# Mutating a minibinder against a putative phage abortive infection protein

The target is a putative phage abortive infection protein from Enterobacteriaceae, possibly a single domain of it.

Target sequence: MNREQKLSHYYRFVYNLLKFIDGSNLSDVHKKKYVNILRAQLSDYELLMLFYNGQSPKGKKFIFYFEKYSLLDNLPVNKLIFKIHVVFCEKSAWGDNDEALRYFPQTD

Starting binder sequence: MSSDDSDDDWFDREGDFLKKFEKILESSDSDEEKFLKLLDAIEEFLEKSDSPFKETLLAIVKALKKAVKKNIANQ

Backbone model:
Amino acid sequence: MNREQKLSHYYRFVYNLLKFIDGSNLSDVHKKKYVNILRAQLSDYELLMLFYNGQSPKGKKFIFYFEKYSLLDNLPVNKLIFKIHVVFCEKSAWGDNDEALRYFPQTD
Amino acid sequence: MSSDDSDDDWFDREGDFLKKFEKILESSDSDEEKFLKLLDAIEEFLEKSDSPFKETLLAIVKALKKAVKKNIANQ
């Protein structure tokens, strides 16, 4: 219970940072720069937590940002509960994550 | 609360934090200056926190502050 409340505060901080950056009048170049700095601070386990939090009613708003900013680019697919869970987000969420991209239709 | 997913906005349990946050957003500052002030407020809040995610959140905030300050200085 108390641990879940602290985890909820974590997700709210991360979400509101993304929301502010994305919703601002900053240029697209600067938005991408700041979001990439945020992403670079996240460990594999924190990215994994964000990914599965995105499957919940409260966390589903993260999916938009994953897809817009390719936030899952560095998430190791072998750490997912099931590798097929890659398809819970659009291809764009995975950026250049070759391991994840194998689960999406190829458009040579 | 606003109509745009405002239920997920910043913590409103902290009356002083909410007032500071509101003042920053309503100011005439540029979005980069608002961002820097918001990051300062979040940093102050986190430094008082005992969250197990404190180190990660502070690392995010400090890295963003450095980048924002550099961008403002280059304007």

All structures and reported effects come from computational prediction, not measurement.

## The start of helix 1

The first design carries D7A. Binder Asp7 hydrogen-bonds to target Arg12 through backbone atoms. The mutation seems not to matter for predicted binding, so the starting binder remains the reference. Ala7 has no stable contact, suggesting that this bond is dispensable.

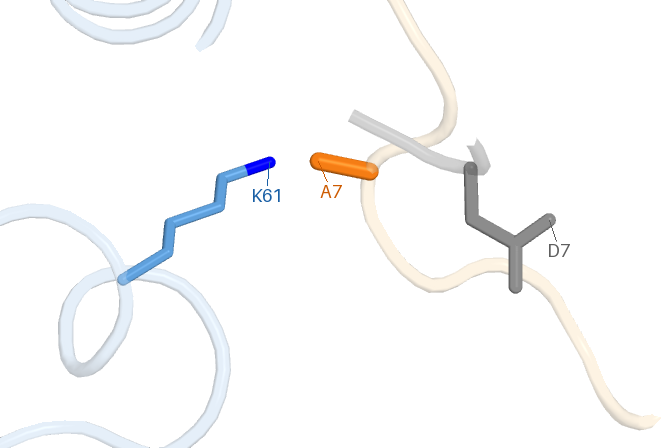
D7A near target Lys61, with the old binder overlaid on the new pose (old side chain gray, new orange, target blue). Here and below, any dashes link polar atoms that lie close in one sampled model; the description keeps to bonds found in a majority of the models.

D8E lengthens binder Asp8, which touches target Tyr15, forms a salt bridge with Lys61 and makes a backbone hydrogen bond to Asn16. It is predicted to be binding-neutral and is not kept. Glu8 makes no lasting contact, and binder Trp10 leaves target Phe13, so these interactions probably contribute little.

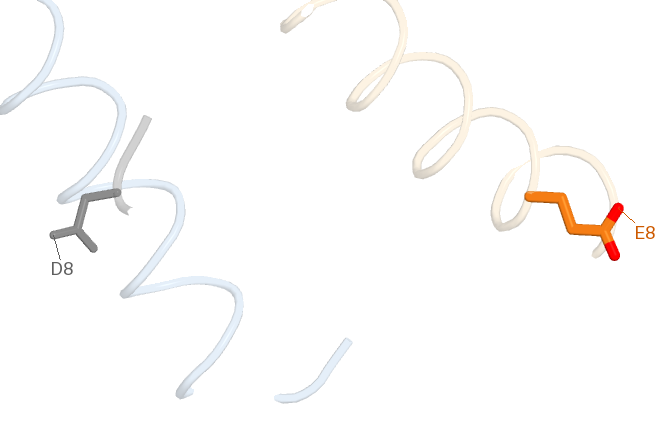
D8E, with the old binder overlaid on the new pose and no target residue close enough to draw.

## Helices 1 and 2

K34Y replaces binder Lys34, which only grazes target Phe20. With this mutation the binder will likely bind worse, and it is dropped. The model cannot place the variant confidently. A rigid ring may fit here less easily than a flexible lysine.

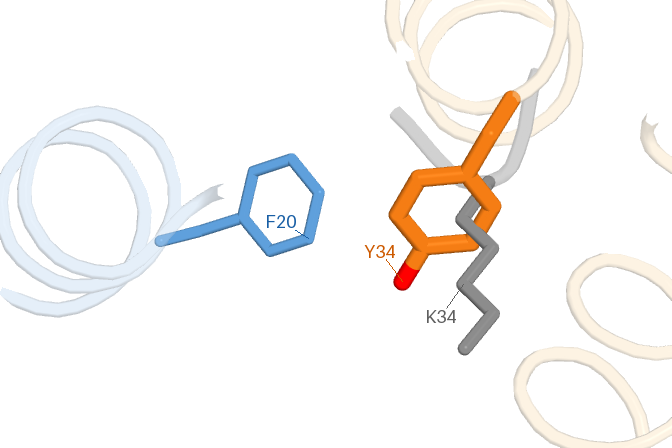
K34Y beside target Phe20.

Next comes D9N+E32D+F35W. Binder Asp9 brushes target Arg12 and Asn16, binder Glu32 rests on target Leu26, and binder Phe35 sits against target Phe20, Ile21 and Tyr34. The predicted outcome is a steep decline, and the reference stands. No reliable pose emerges. Tryptophan may overfill this hydrophobic site, but the three mutations cannot be separated.

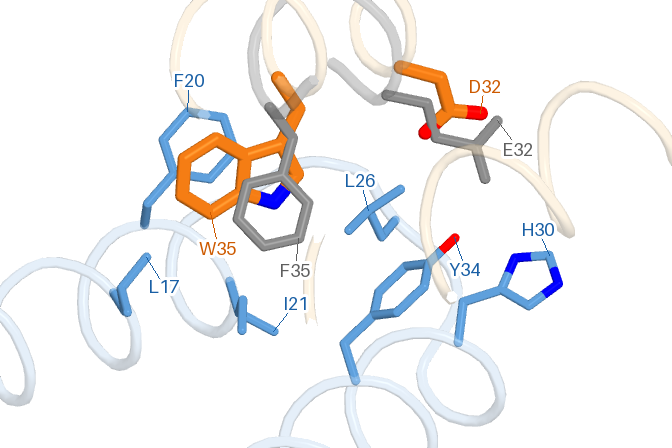
F35W and E32D overlaid on the earlier pose, with target Leu17, Phe20, Ile21, Leu26, His30 and Tyr34.

F11M changes binder Phe11, which lies against target His9 and Phe13. Introducing it increases predicted affinity, and this design becomes the reference. Met11 itself has no stable contact. Instead, binder Glu14 gains a salt bridge to target Arg12, binder Phe17 meets target Phe13, and binder Lys34 settles on target Phe20, while binder Leu46 leaves target Phe13. Removing the ring may let helix 1 seat more favorably.

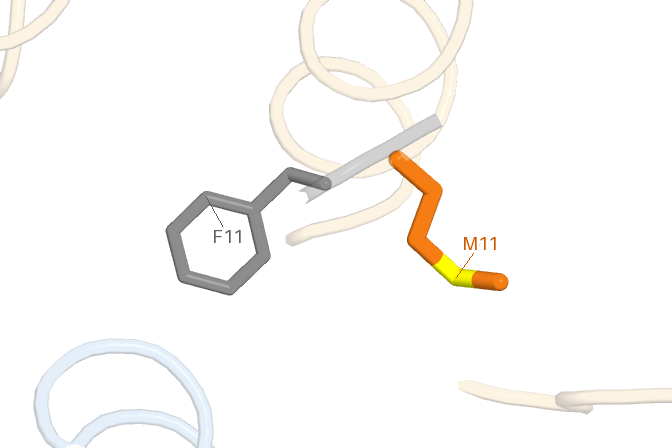
F11M, with the old binder overlaid on the new pose and no target residue close enough to draw.

## Helix 3 and the flanking contacts

D5I+E14Q+A67M alters binder Asp5, which has no regular partner, Glu14, paired with target Arg12, and Ala67, which touches target Tyr34. Predicted affinity falls relative to the reference, and the design is set aside. Ile5 stays unengaged, and Gln14 merely skims target His9. Met67 reaches target Lys33, Tyr34 and Ile37, and binder Phe53 picks up target Lys6. The lost salt bridge may outweigh these additions, though no mutation is isolated.

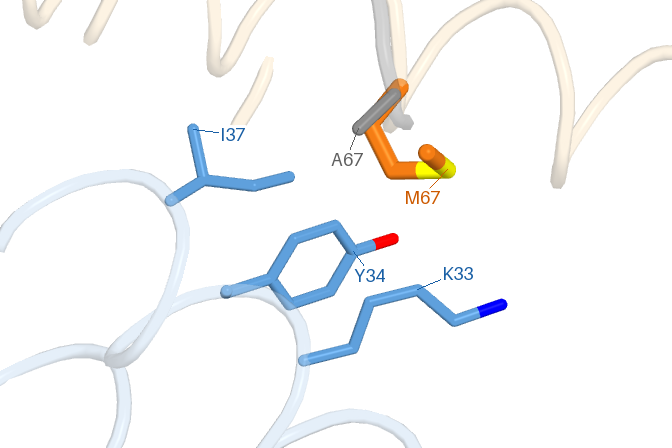
A67M with target Lys33, Tyr34 and Ile37.

L64V shortens binder Leu64, which in the starting complex contacts target Leu17, Tyr34 and Ile37. It seems to hurt predicted binding badly and is discarded. The pose becomes uncertain. Valine probably cannot reach as far into this hydrophobic patch, and its branching next to the backbone suits a helix less well.

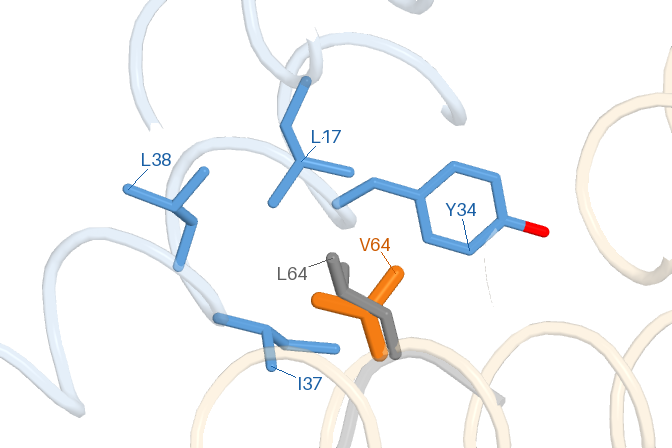
L64V with target Leu17, Tyr34, Ile37 and Leu38.

L57R replaces binder Leu57, which nestles against target Tyr10 and Phe13. For this binder, it severely hinders predicted binding and is not adopted. No dependable pose results, plausibly because burying a charge among these rings is costly.

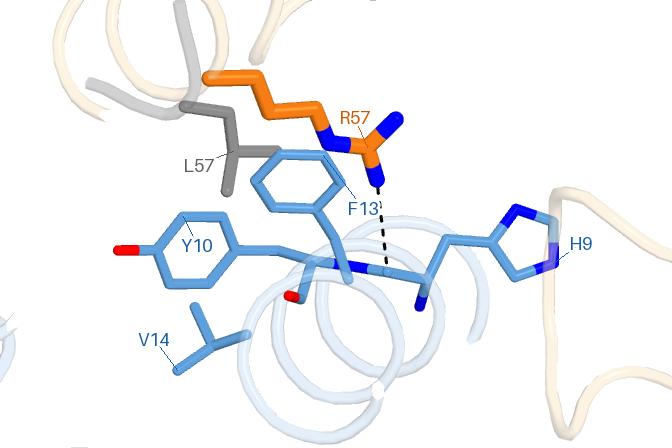
L57R with target His9, Tyr10, Phe13 and Val14.

E14S changes binder Glu14, the salt-bridge partner of target Arg12. Given this mutation, the binder is expected to bind worse, so Glu14 stays. Ser14 holds no contact, although binder Phe53 again gains target Lys6. Both neutral replacements of Glu14 accompany a decline, suggesting that the charge pair matters.

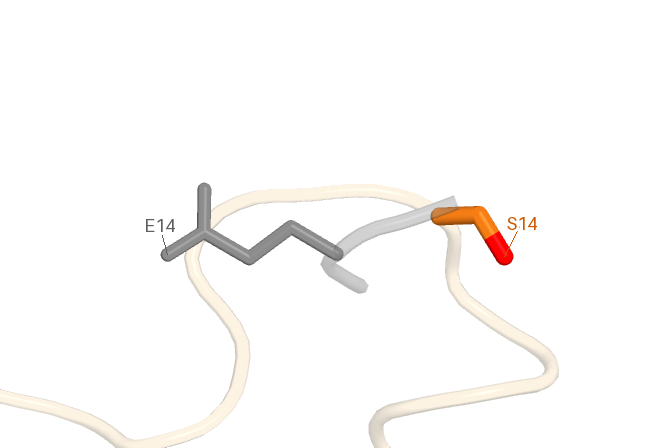
E14S, with the old binder overlaid on the new pose and no target residue close enough to draw.

F35Q+I60H+L64Q changes three hydrophobic binder residues. Phe35 contacts target Phe20, Ile21 and Tyr34, Ile60 contacts target Leu38 and Gln41, and Leu64 contacts target Tyr34 and Ile37. The computed outcome is a large decline, leaving the reference in place. The binder has no convincing placement. Polar groups probably pay heavily for shedding water against this mostly nonpolar surface, though their individual shares are unknown.

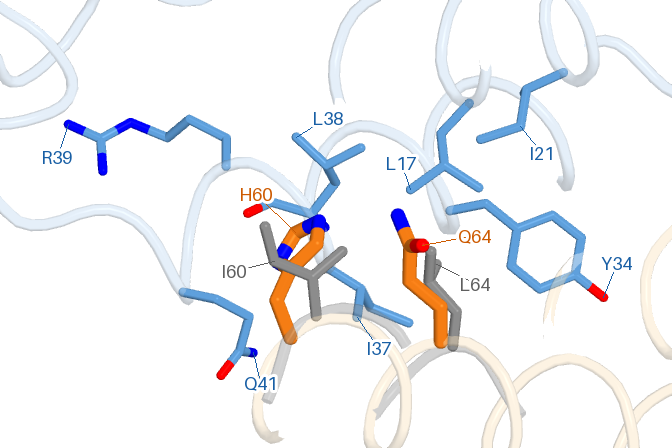
I60H and L64Q overlaid on the earlier pose, with target Leu17, Ile21, Tyr34, Ile37, Leu38, Arg39 and Gln41.

N71H replaces binder Asn71, which rests on target His30 and hydrogen-bonds to His30, Lys33 and Tyr34. It leaves predicted affinity about unchanged and is not carried forward. His71 retains only the packing and bond with target His30, so the other two neutral hydrogen bonds may be worth little.

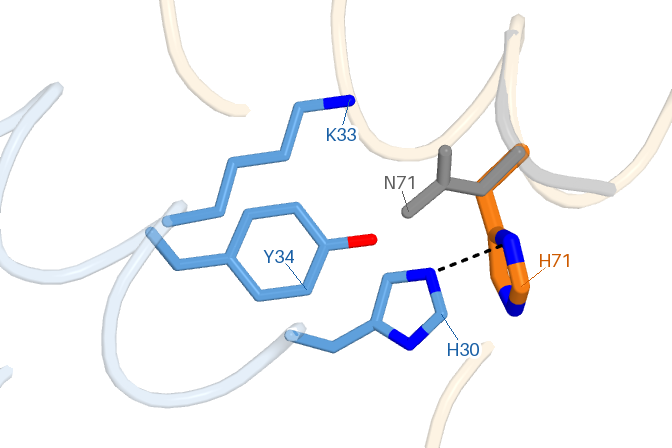
N71H with target His30, Lys33 and Tyr34.

T56I removes the hydroxyl of binder Thr56, a residue that touches and hydrogen-bonds to target Glu46. Predicted affinity stays level, and the reference is retained. Ile56 still touches Glu46 without the bond, and binder Phe53 adds target Lys6. The hydrogen bond appears optional, perhaps because extra packing compensates.

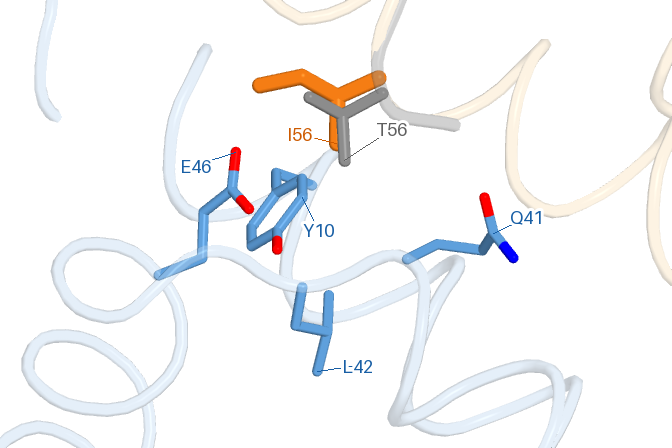
T56I with target Tyr10, Gln41, Leu42 and Glu46.

## Around target Tyr34 and Leu38

F35I swaps the ring of binder Phe35, seated against target Phe20, Ile21 and Tyr34, for a branched aliphatic chain. It seems to hurt predicted binding greatly and is dropped. The model finds no trustworthy pose. Hydrophobicity alone appears insufficient, and isoleucine's shape may fit poorly.

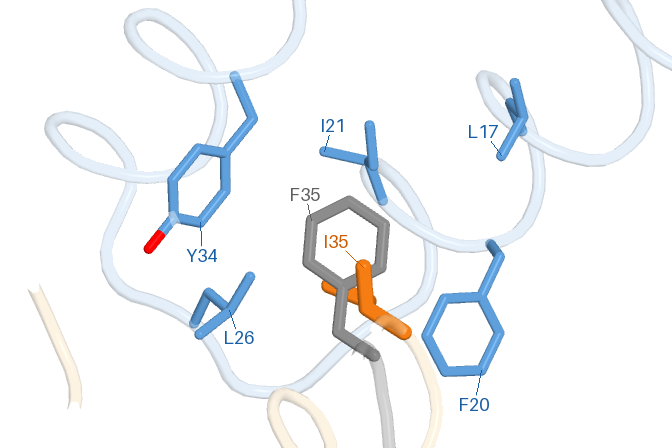
F35I with target Leu17, Phe20, Ile21, Leu26 and Tyr34.

N71D puts a negative charge in place of binder Asn71, the hydrogen-bond partner of target His30, Lys33 and Tyr34. It helps predicted binding and joins F11M in the reference. Asp71 forms a salt bridge with target Lys33, hydrogen-bonds to Tyr34, and lies against both His30 and Tyr34. Since histidine made no difference here, charge complementarity is the likely benefit.

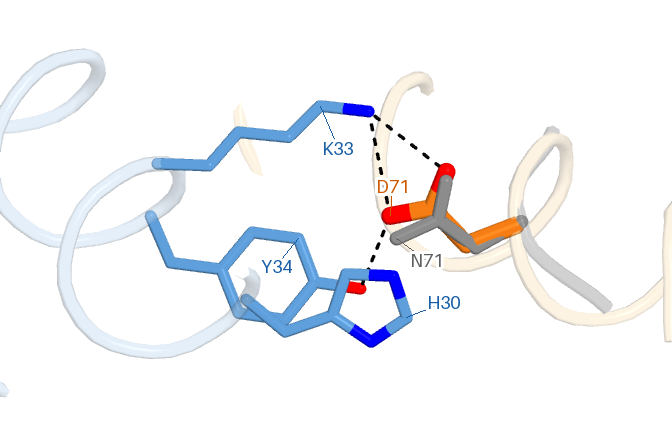
N71D with target His30, Lys33 and Tyr34.

In F21L+L39M+L64F, binder Phe21 starts in faint contact with target Asn16, binder Leu39 in faint contact with target Leu17, and binder Leu64 against target Tyr34 and Ile37. This binder will likely bind far worse and is not kept. Its placement is unresolved. Phenylalanine may crowd position 64, but the other mutations could also be responsible.

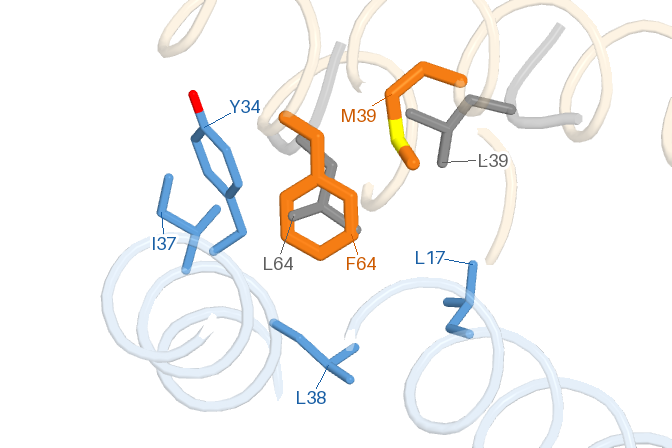
L64F and L39M with target Leu17, Tyr34, Ile37 and Leu38.

I60P places proline in helix 3, where binder Ile60 meets target Leu38 and Gln41. The predicted outcome is a decline, and Ile60 stays. Pro60 touches the same two residues, so the contacts do not explain the result. Proline lacks a backbone amide hydrogen and may strain the helix.

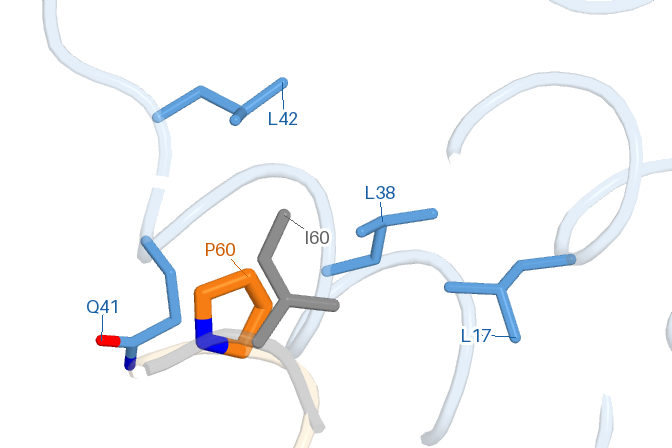
I60P with target Leu17, Leu38, Gln41 and Leu42.

## Around target Phe20 and Phe13

S2Y+F35L+K65R changes binder Ser2 and Lys65, neither in regular contact with the target, and Phe35, which meets target Phe20, Ile21 and Tyr34. The combination increases predicted affinity and becomes the reference. Tyr2 and Arg65 remain unengaged, while Leu35 keeps all three partners. Binder Phe21 now packs against target Asn16, binder Asp31 against target Phe20, and binder Leu39 against target Leu17. Leucine is smaller than phenylalanine and branches farther from the backbone than isoleucine, which may allow closer seating, but no design tests F35L alone.

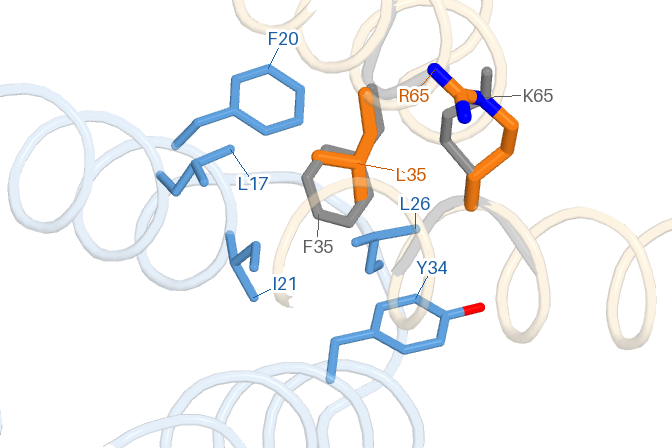
F35L and K65R with target Leu17, Phe20, Ile21, Leu26 and Tyr34.

F17Y adds a hydroxyl to binder Phe17, which leans on target Phe13. Predicted affinity stays level with the reference, and the mutation is not retained. Tyr17 keeps the same partner, suggesting that the hydroxyl adds little.

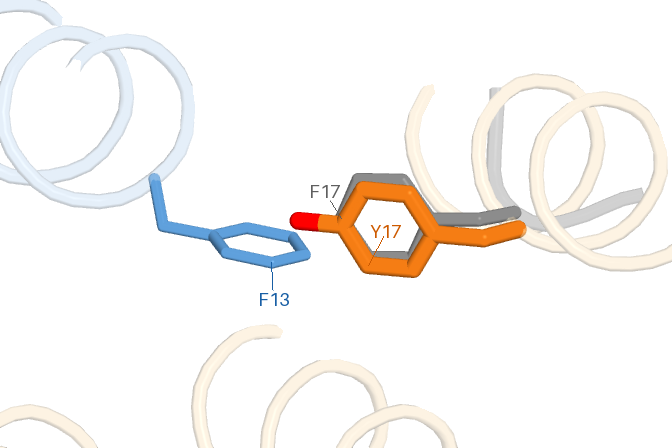
F17Y beside target Phe13.

## The resulting interface

The best design overall carries S2Y+F11M+F35L+K65R+N71D. It has a confidently modelled interface and is predicted to bind far better than the starting binder.

Final binder sequence: MYSDDSDDDWMDREGDFLKKFEKILESSDSDEEKLLKLLDAIEEFLEKSDSPFKETLLAIVKALRKAVKKDIANQ

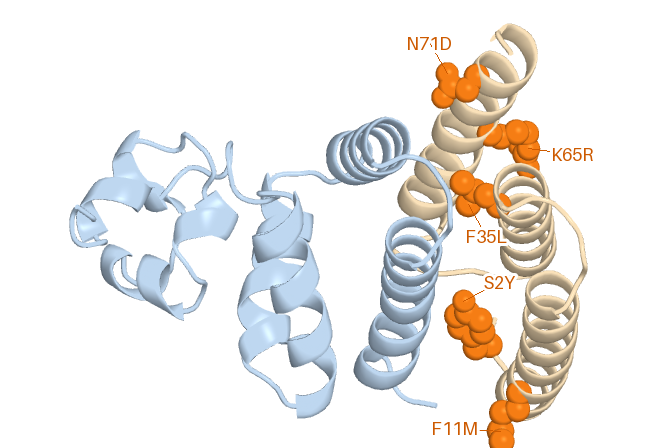
The whole final complex, with the target pale blue, the binder pale orange and side chains that differ from the start as orange spheres.

The predictions favor a closely fitted hydrophobic center. Binder position 57 suits leucine against target Tyr10 and Phe13, position 60 isoleucine against target Leu38 and Gln41, and position 64 leucine against target Tyr34 and Ile37. Binder position 35, facing target Phe20, Ile21 and Tyr34, accepts phenylalanine or, as in the best design, leucine.

On the flanks, they favor acidic side chains opposite the target's basic ones: binder Glu14 with target Arg12, and binder Asp71 with target Lys33. Methionine is preferred to phenylalanine at binder position 11, apparently indirectly. Binder positions 7, 8, 17 and 56 tolerate the substitutions tried.

The predictions argue against isoleucine at binder position 35, valine at 64, arginine at 57, proline at 60, tyrosine at 34 and loss of the charge at 14. Bulkier or polar residues at binder positions 35 and 64 also look unfavorable, though that evidence comes only from combined mutations.